Scientist: Our target is a DUF6883 domain-containing protein from Cytophagales, or possibly one domain of it. The site spans helices, strands and loops, and the binder is a nanobody.

The target sequence: MLRIDGKVIIESRKITEYLLIWKAESDKSAFLQRLGYSLDNWQELEADIRYIIAEGSAIYSRPAPFGGDLYQVKGTLRNFGVITVWLYLAEPTSWRFVTLFPQKS

The starting nanobody: EVQLVESGGGLVQPGRSLTLSCAASGFTVSSYTMGWYRQAPGKQRELVAAIYRSKTSYADSVKGRFTISRDNAKNSIYLQMNSLRPEDTALYYCARFLYYEDLSMVDVWGQGTQVTVSS

A model of the two together, with the target as the first chain:
Amino acid sequence: MLRIDGKVIIESRKITEYLLIWKAESDKSAFLQRLGYSLDNWQELEADIRYIIAEGSAIYSRPAPFGGDLYQVKGTLRNFGVITVWLYLAEPTSWRFVTLFPQKS
Amino acid sequence: EVQLVESGGGLVQPGRSLTLSCAASGFTVSSYTMGWYRQAPGKQRELVAAIYRSKTSYADSVKGRFTISRDNAKNSIYLQMNSLRPEDTALYYCARFLYYEDLSMVDVWGQGTQVTVSS
Repeated sequence: MLRIDGKVIIESRKITEYLLIWKAESDKSAFLQRLGYSLDNWQELEADIRYIIAEGSAIYSRPAPFGGDLYQVKGTLRNFGVITVWLYLAEPTSWRFVTLFPQKS
Repeated sequence: EVQLVESGGGLVQPGRSLTLSCAASGFTVSSYTMGWYRQAPGKQRELVAAIYRSKTSYADSVKGRFTISRDNAKNSIYLQMNSLRPEDTALYYCARFLYYEDLSMVDVWGQGTQVTVSS
């Protein structure tokens, strides 16, 4: 069972400029707004994403395009199932948040 | 205004070479992950090649035949296509990727340039 720990990077721009901003394709913002997240409380979304990896197990997915490996961690945001995606880099060891999407029930 | 403009497509015989160019305006290409997608008739778009800083990534079907490069002075990227095959026939799109970790998230598309490989 693999737990994500150590250096964990969630870039604020991924939340404020990607997750919570409407996109014509692969939009996350409508889904997240229904859960109560907005630009006004974006730090709550960051904290809730960090909670997911504190509680969940990382499952290997595939190699990343420029090195490292992608992992998935299942959890919930405001009681709604989601899958979060993370980039693992070995040297130096770090985990970077990539994206999230709804888990089909 | 952010724009990507492709050029260099055309009709070529199998085994020949072609170089695609993509000129960017409104942003600096060296600050982003850039690359090429292609779409053949009746198929979904597929990633061909991408460049981020000093690193490159290629689809298996083009490894060893295609080379992506970047010219920061001209604010442009290129796709050198060697040993062209009929299955390389497609509309080739320049793309700016939103994040380097997952190349399925394209931020800006070009209009595309047609490459046709036929005897």

Colleague: The structures, like every gain, loss or lack of change, are computed estimates rather than measurements. Numbering is sequential along each chain, with no antibody scheme. At the start, the binder's CDR2 loop lies against target Pro65 and Phe66, while CDR3 also reaches target Lys14, Tyr18, Arg62 and Arg96.

Scientist: The first round is K55S+S57H+Y99N. In CDR2, Lys55 and Ser57 hydrogen-bond to the target backbone at Phe66 and Pro65, respectively. In CDR3, Tyr99 rests against target Lys14 and Tyr18. What happens?

Colleague: Predicted affinity increases, and this becomes the parent sequence for further replacements. Ser55 touches Phe66 without the hydrogen bond, His57 keeps its bond to Pro65, and Asn99 retains only Lys14. Binder Met105 also gains contact with target Thr99. These contacts don't clearly explain the gain.

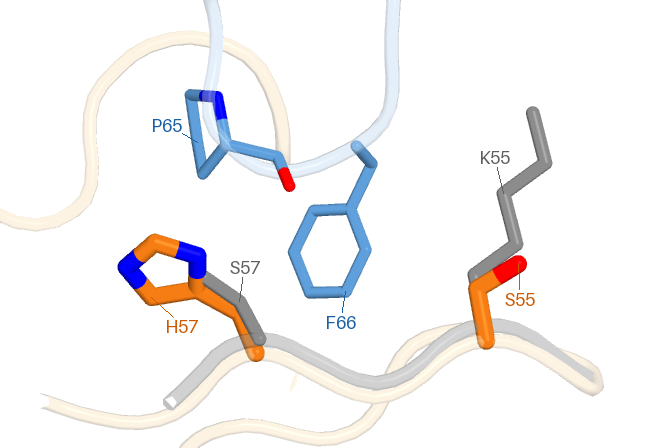
S57H and K55S beside target Pro65 and Phe66, with old side chains gray, new ones orange and target residues blue. These views use one predicted model apiece and draw its polar contacts as dashes; the text goes by what most predictions agree on, which may be fewer bonds.

Scientist: What about T33I+H57F+Y100E? Thr33 in CDR1 touches target Phe66, His57 bonds to target Pro65, and Tyr100 in CDR3 meets target Leu87 and hydrogen-bonds to Arg96.

Colleague: Predicted affinity is about the same, so the parent sequence stays. Ile33 and Phe57 touch Phe66, and Glu100 forms a salt bridge with target Lys14. The binder shifts and its Glu101 loses that same lysine, so gains and losses may cancel.

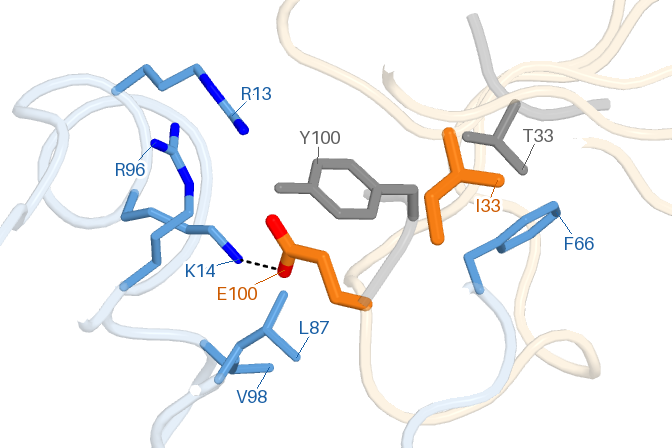
Y100E and T33I with target Arg13, Lys14, Phe66, Leu87, Arg96 and Val98.

Scientist: And M105E alone? Met105 in CDR3 lies against target Tyr18 and Thr99.

Colleague: Predicted affinity rises sharply, giving a new parent sequence. Glu105 forms a salt bridge with target Lys28, hydrogen-bonds to Tyr18 and touches Ser26. A carboxylate probably suits this polar patch because it can pair with both a lysine and a hydroxyl. Elsewhere, binder Asn99 gains a hydrogen bond to target Lys14, while Tyr100 loosens from target Leu87 and Arg96.

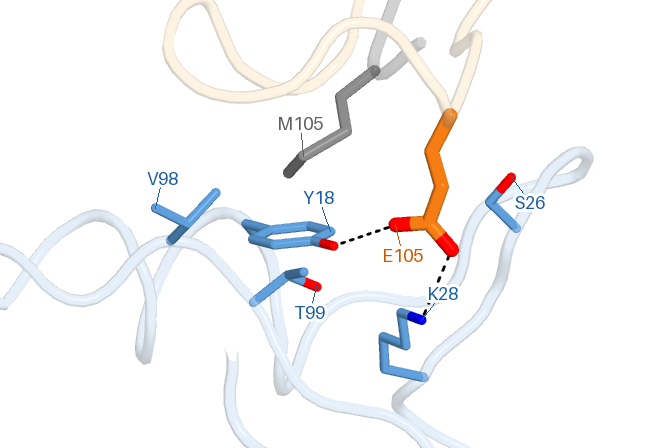
M105E with target Tyr18, Ser26, Lys28, Val98 and Thr99.

Scientist: The next round is S55T+Y100E+E105R. Ser55 touches target Phe66, Tyr100 now only grazes the target, and Glu105 has those links to Tyr18, Ser26 and Lys28.

Colleague: This is expected to be a weaker binder and is set aside. The pose shifts, Thr55 bonds to the Phe66 backbone, and Glu100 again takes target Lys14 from binder Glu101. Arg105 merely brushes Ser26. A positive charge near Lys28 is a plausible cost, though it isn't isolated here.

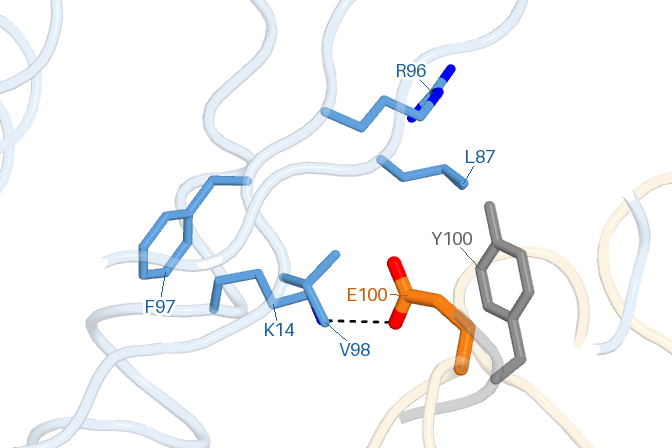
Y100E with target Lys14, Leu87, Arg96, Phe97 and Val98.

Scientist: What does E105N do by itself, replacing the glutamate paired with target Lys28 and Tyr18?

Colleague: Predicted affinity decreases, so Glu105 stays. Asn105 makes neither the salt bridge nor the hydrogen bond. Polarity alone seems insufficient, and glutamate's charge, reach or both probably matter.

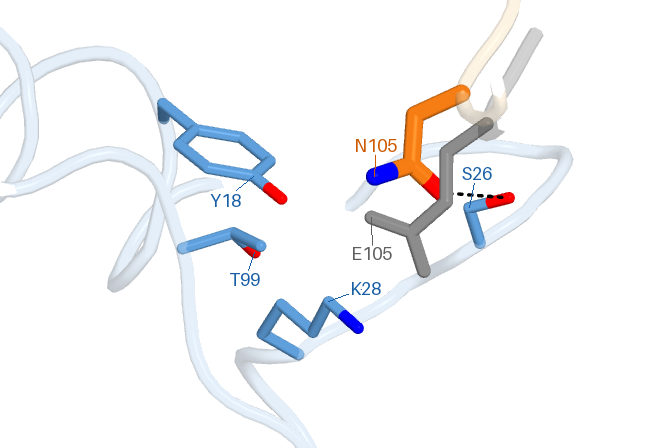
E105N with target Tyr18, Ser26, Lys28 and Thr99.

Scientist: Then comes Y52M+S55W+E105S. Tyr52 and Ser55 in CDR2 both sit against target Phe66, and Glu105 bridges to target Lys28.

Colleague: Predicted affinity falls steeply, and the parent sequence is retained. No reliable binding arrangement emerges, so the new contacts are unknown. Losing the carboxylate probably contributes, but the CDR2 replacements may too.

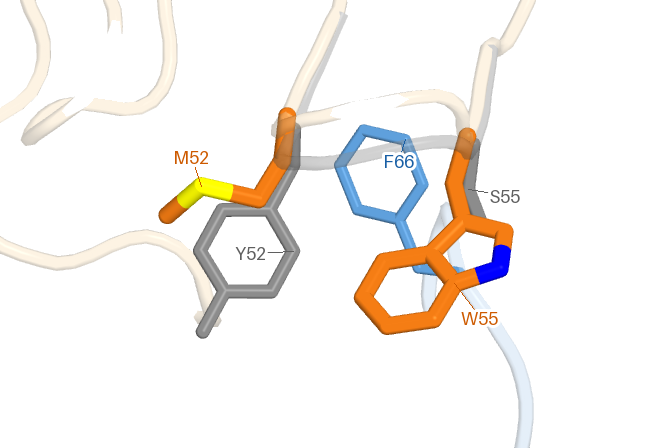
S55W and Y52M near target Phe66, with the variant laid onto the parent's pose.

Scientist: How does H57S+L98F+L103W fare? His57 and CDR3's Leu103 both cover target Pro65 and Phe66, while Leu98, also in CDR3, touches target Tyr18 and Lys23.

Colleague: It is expected to be a weaker binder and isn't kept. Phe98 spreads over target Arg13, Lys14, Glu17 and Tyr18, and Trp103 keeps leucine's partners. However, Ser57 lacks the Pro65 bond, and binder Thr33 leaves Phe66. A looser hold on that loop may outweigh the added contacts.

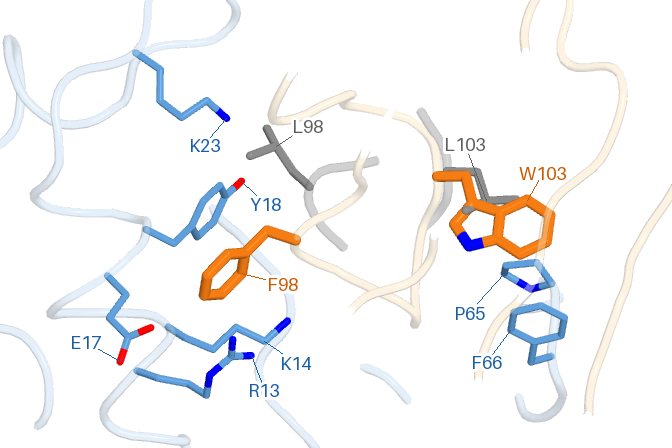
L98F and L103W with target Arg13, Lys14, Glu17, Tyr18, Lys23, Pro65 and Phe66.

Scientist: And S55M+L98P? Ser55 still touches target Phe66, and Leu98 target Tyr18 and Lys23.

Colleague: Predicted affinity increases, and both replacements enter the parent sequence. Met55 lies on Phe66 and Pro98 on Tyr18. Binder Asn99 and Glu105 now also nestle against Tyr18, with Asn99 adding a hydrogen bond. Proline may favorably restrict CDR3, or methionine may offer Phe66 more nonpolar surface, but this round cannot separate them.

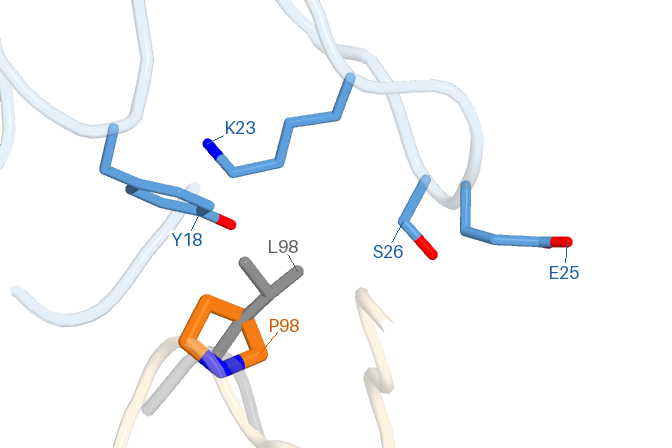
L98P with target Tyr18, Lys23, Glu25 and Ser26.

Scientist: Next is Y100I. In this parent sequence, Tyr100 rests against target Phe66.

Colleague: Predicted affinity decreases greatly, so tyrosine stays. Ile100 hardly reaches target Pro65 or Phe66. A shorter, beta-branched side chain probably cannot reproduce the contact between the aromatic rings.

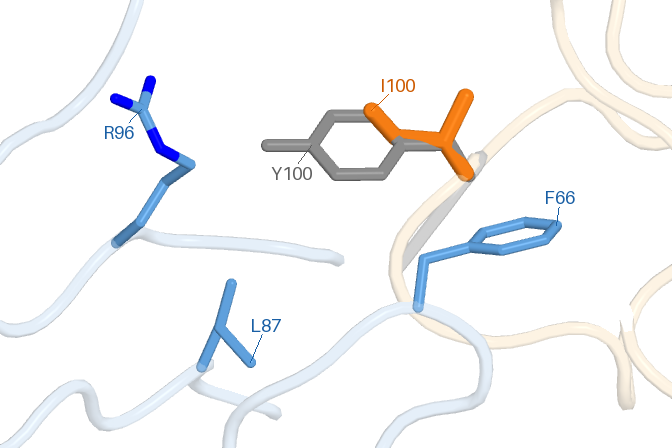
Y100I with target Phe66, Leu87 and Arg96.

Scientist: What of E101F+V106S, both in CDR3? Glu101 forms a salt bridge with target Lys14 and touches Leu87, Arg96 and Val98. Val106 hydrogen-bonds through its backbone to target Ser26.

Colleague: This is expected to be a much weaker binder, and it is dropped. Its placement is too uncertain to assign contacts. Phenylalanine cannot form the salt bridge, which is a likely cause, although V106S may share responsibility.

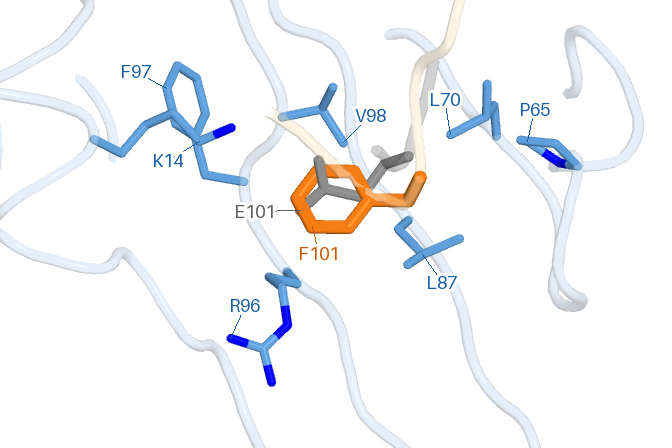
E101F with target Lys14, Leu87, Arg96, Val98 and their neighbors.

Scientist: How about Y52L alone, where Tyr52 leans on target Phe66?

Colleague: Predicted affinity holds roughly level, and the parent sequence keeps tyrosine. Leu52 also contacts Phe66, suggesting that a sizable nonpolar side chain can serve here without a ring or hydroxyl.

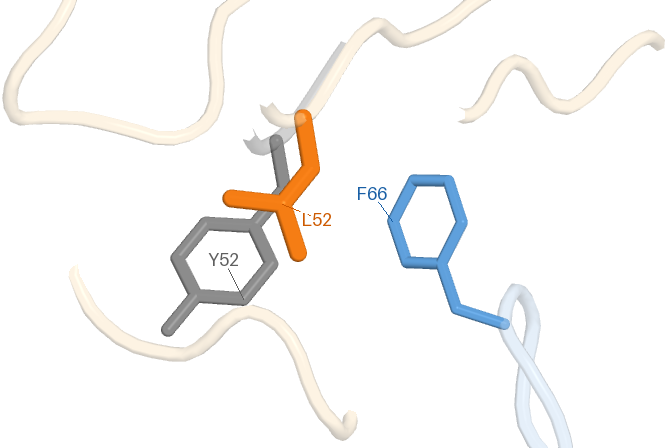
Y52L beside target Phe66.

Scientist: The next round is A50P+Y52V. Ala50 in CDR2 only skims target Phe66, while Tyr52 sits against it.

Colleague: Predicted affinity falls sharply, so neither is kept. Both new residues touch Phe66, but binder Thr33 and Tyr100 lose it, and Val106 loses its bond to target Ser26. Proline might distort the binder's backbone, or valine might be too short to support its neighbors.

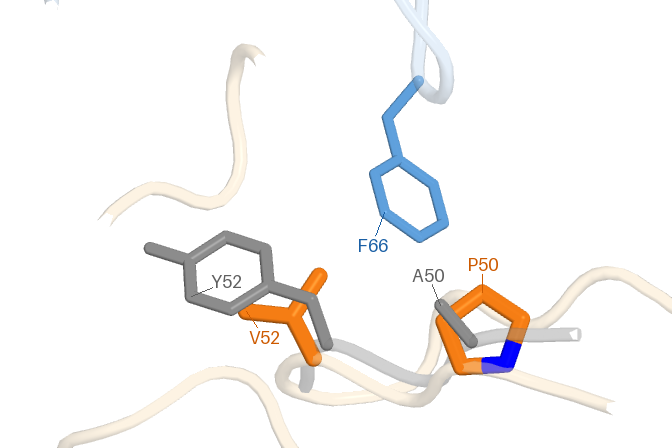
Y52V and A50P beside target Phe66.

Scientist: And H57F+L103V? Both old residues contact target Pro65 and Phe66, with His57 hydrogen-bonded to the Pro65 backbone.

Colleague: Predicted affinity decreases, leaving the parent sequence in place. Phe57 touches both residues but has no side-chain donor for the bond, and the shorter Val103 misses Phe66. Either loss could matter.

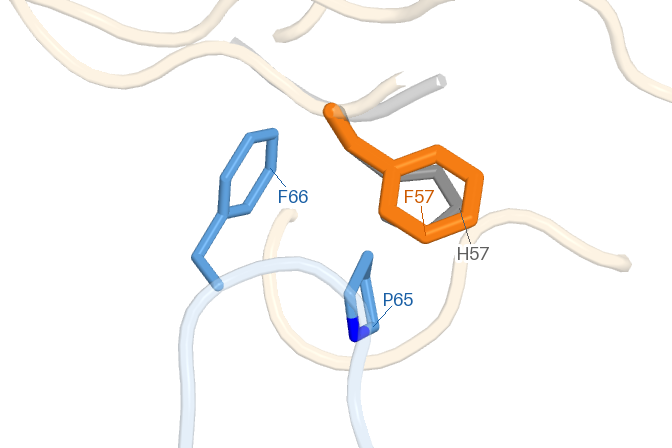
H57F beside target Pro65 and Phe66.

Scientist: What happens with Y52R+H57A+L103F? All three old residues touch target Phe66, and His57 and Leu103 also meet target Pro65.

Colleague: A far weaker binder is expected, and it isn't carried forward. Arg52 and Phe103 keep their predecessors' partners, but Ala57 loses Pro65 and scarcely meets Phe66. Binder Tyr100 also leaves Phe66, and Val106 loses its bond to target Ser26, so the disturbance seems to spread along CDR3.

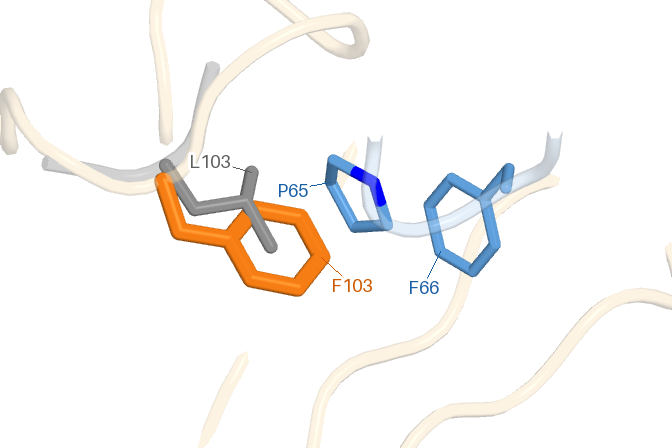
L103F beside target Pro65 and Phe66.

Scientist: Now take N99L. Asn99 hydrogen-bonds to target Lys14 and Tyr18 and touches target Val98.

Colleague: Predicted affinity is essentially unchanged, and Asn99 stays. Leu99 lies against target Lys14, Tyr18 and Thr99. Nonpolar contact may compensate for the missing hydrogen bonds and for contacts lost farther along CDR3.

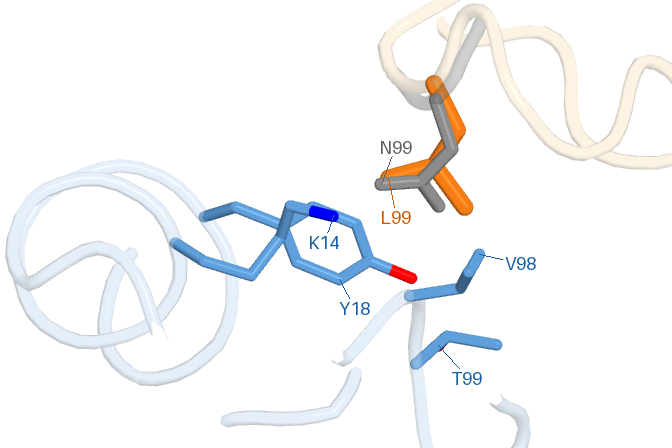
N99L with target Lys14, Tyr18, Val98 and Thr99.

Scientist: What about I51T+Y100L? Ile51 in CDR2 is at the fringe of target Phe66, and Tyr100 contacts it directly.

Colleague: Predicted affinity falls, so the parent sequence stands. Thr51 stays peripheral and Leu100 still touches Phe66, so the contacts don't explain it. A preference for tyrosine over aliphatic residues would fit Y100I too, but I51T may contribute.

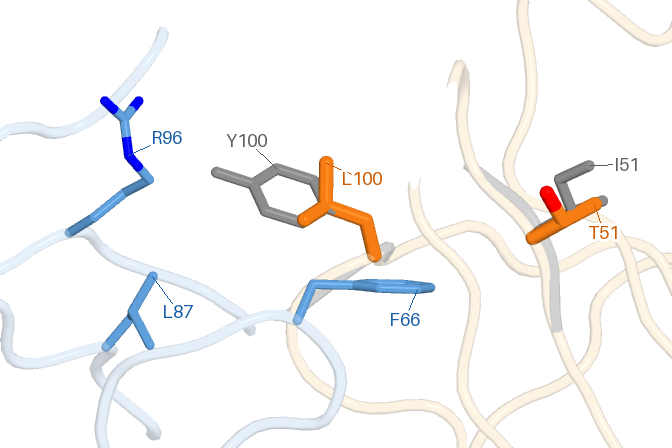
Y100L and I51T with target Phe66, Leu87 and Arg96.

Scientist: And E101K+D102G+D107T in CDR3? Glu101 and Asp102 form salt bridges with target Lys14 and Arg62, respectively, and Asp107 touches target Lys23.

Colleague: Predicted affinity decreases steeply, and the variant is discarded. It has no dependable pose. Removing acids and adding a lysine probably conflicts with this basic surface, though their separate effects are unknown.

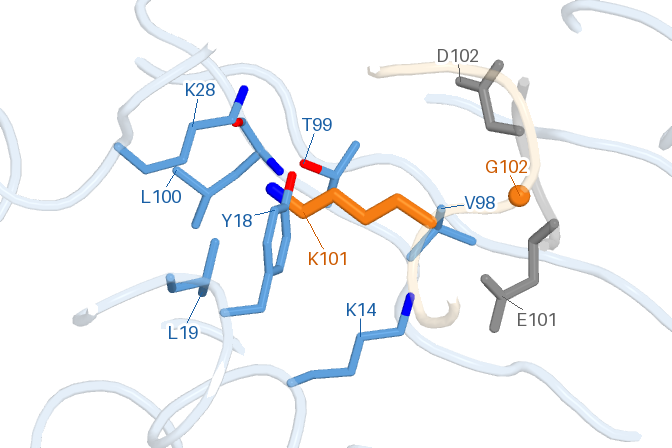
E101K and D102G with target Lys14, Tyr18, Lys28 and their neighbors, the variant laid onto the parent's pose.

Scientist: Which design ranks highest overall?

Colleague: The one carrying K55M+S57H+L98P+Y99N+M105E, which is expected to be a much stronger binder than the start and has a confidently predicted interface.

Its sequence: EVQLVESGGGLVQPGRSLTLSCAASGFTVSSYTMGWYRQAPGKQRELVAAIYRSMTHYADSVKGRFTISRDNAKNSIYLQMNSLRPEDTALYYCARFPNYEDLSEVDVWGQGTQVTVSS

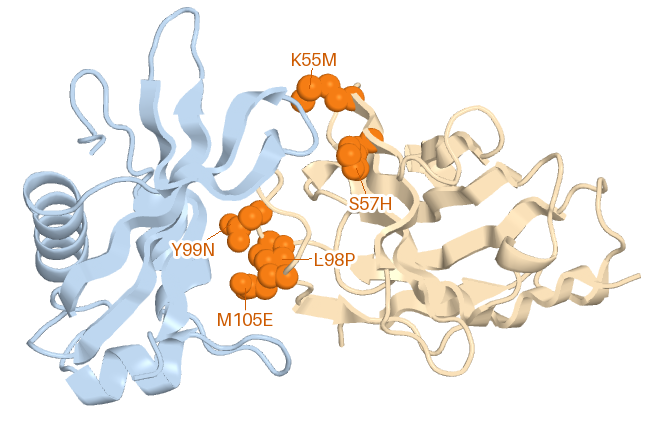
The whole final complex, with the target pale blue, the binder pale orange and side chains that differ from the start as orange spheres.

Scientist: So what does this target want from a binder?

Colleague: The predictions favor an acidic CDR3 facing the target's basic residues. The clearest case is binder Glu105, which reaches target Lys28 and Tyr18 and outranks both methionine and asparagine in single replacements. Binder Glu101 and Asp102 pair with target Lys14 and Arg62, though their support comes only from combined replacements.

They also favor nonpolar surfaces around target Pro65 and Phe66, supplied by binder Thr33, Tyr52, Met55, Tyr100 and Leu103, with His57 adding a hydrogen bond to the target backbone. Binder Pro98, against target Tyr18, is favored together with Met55. Positions 52 and 99 each tolerate leucine.

On the same predictions, avoid removing or reversing the CDR3 negative charges, or exchanging Tyr100 for an aliphatic residue, especially isoleucine. Be wary, too, of A50P+Y52V and of replacing His57 and Leu103 together, since these loosen the modelled hold on the target's Pro65 and Phe66 loop.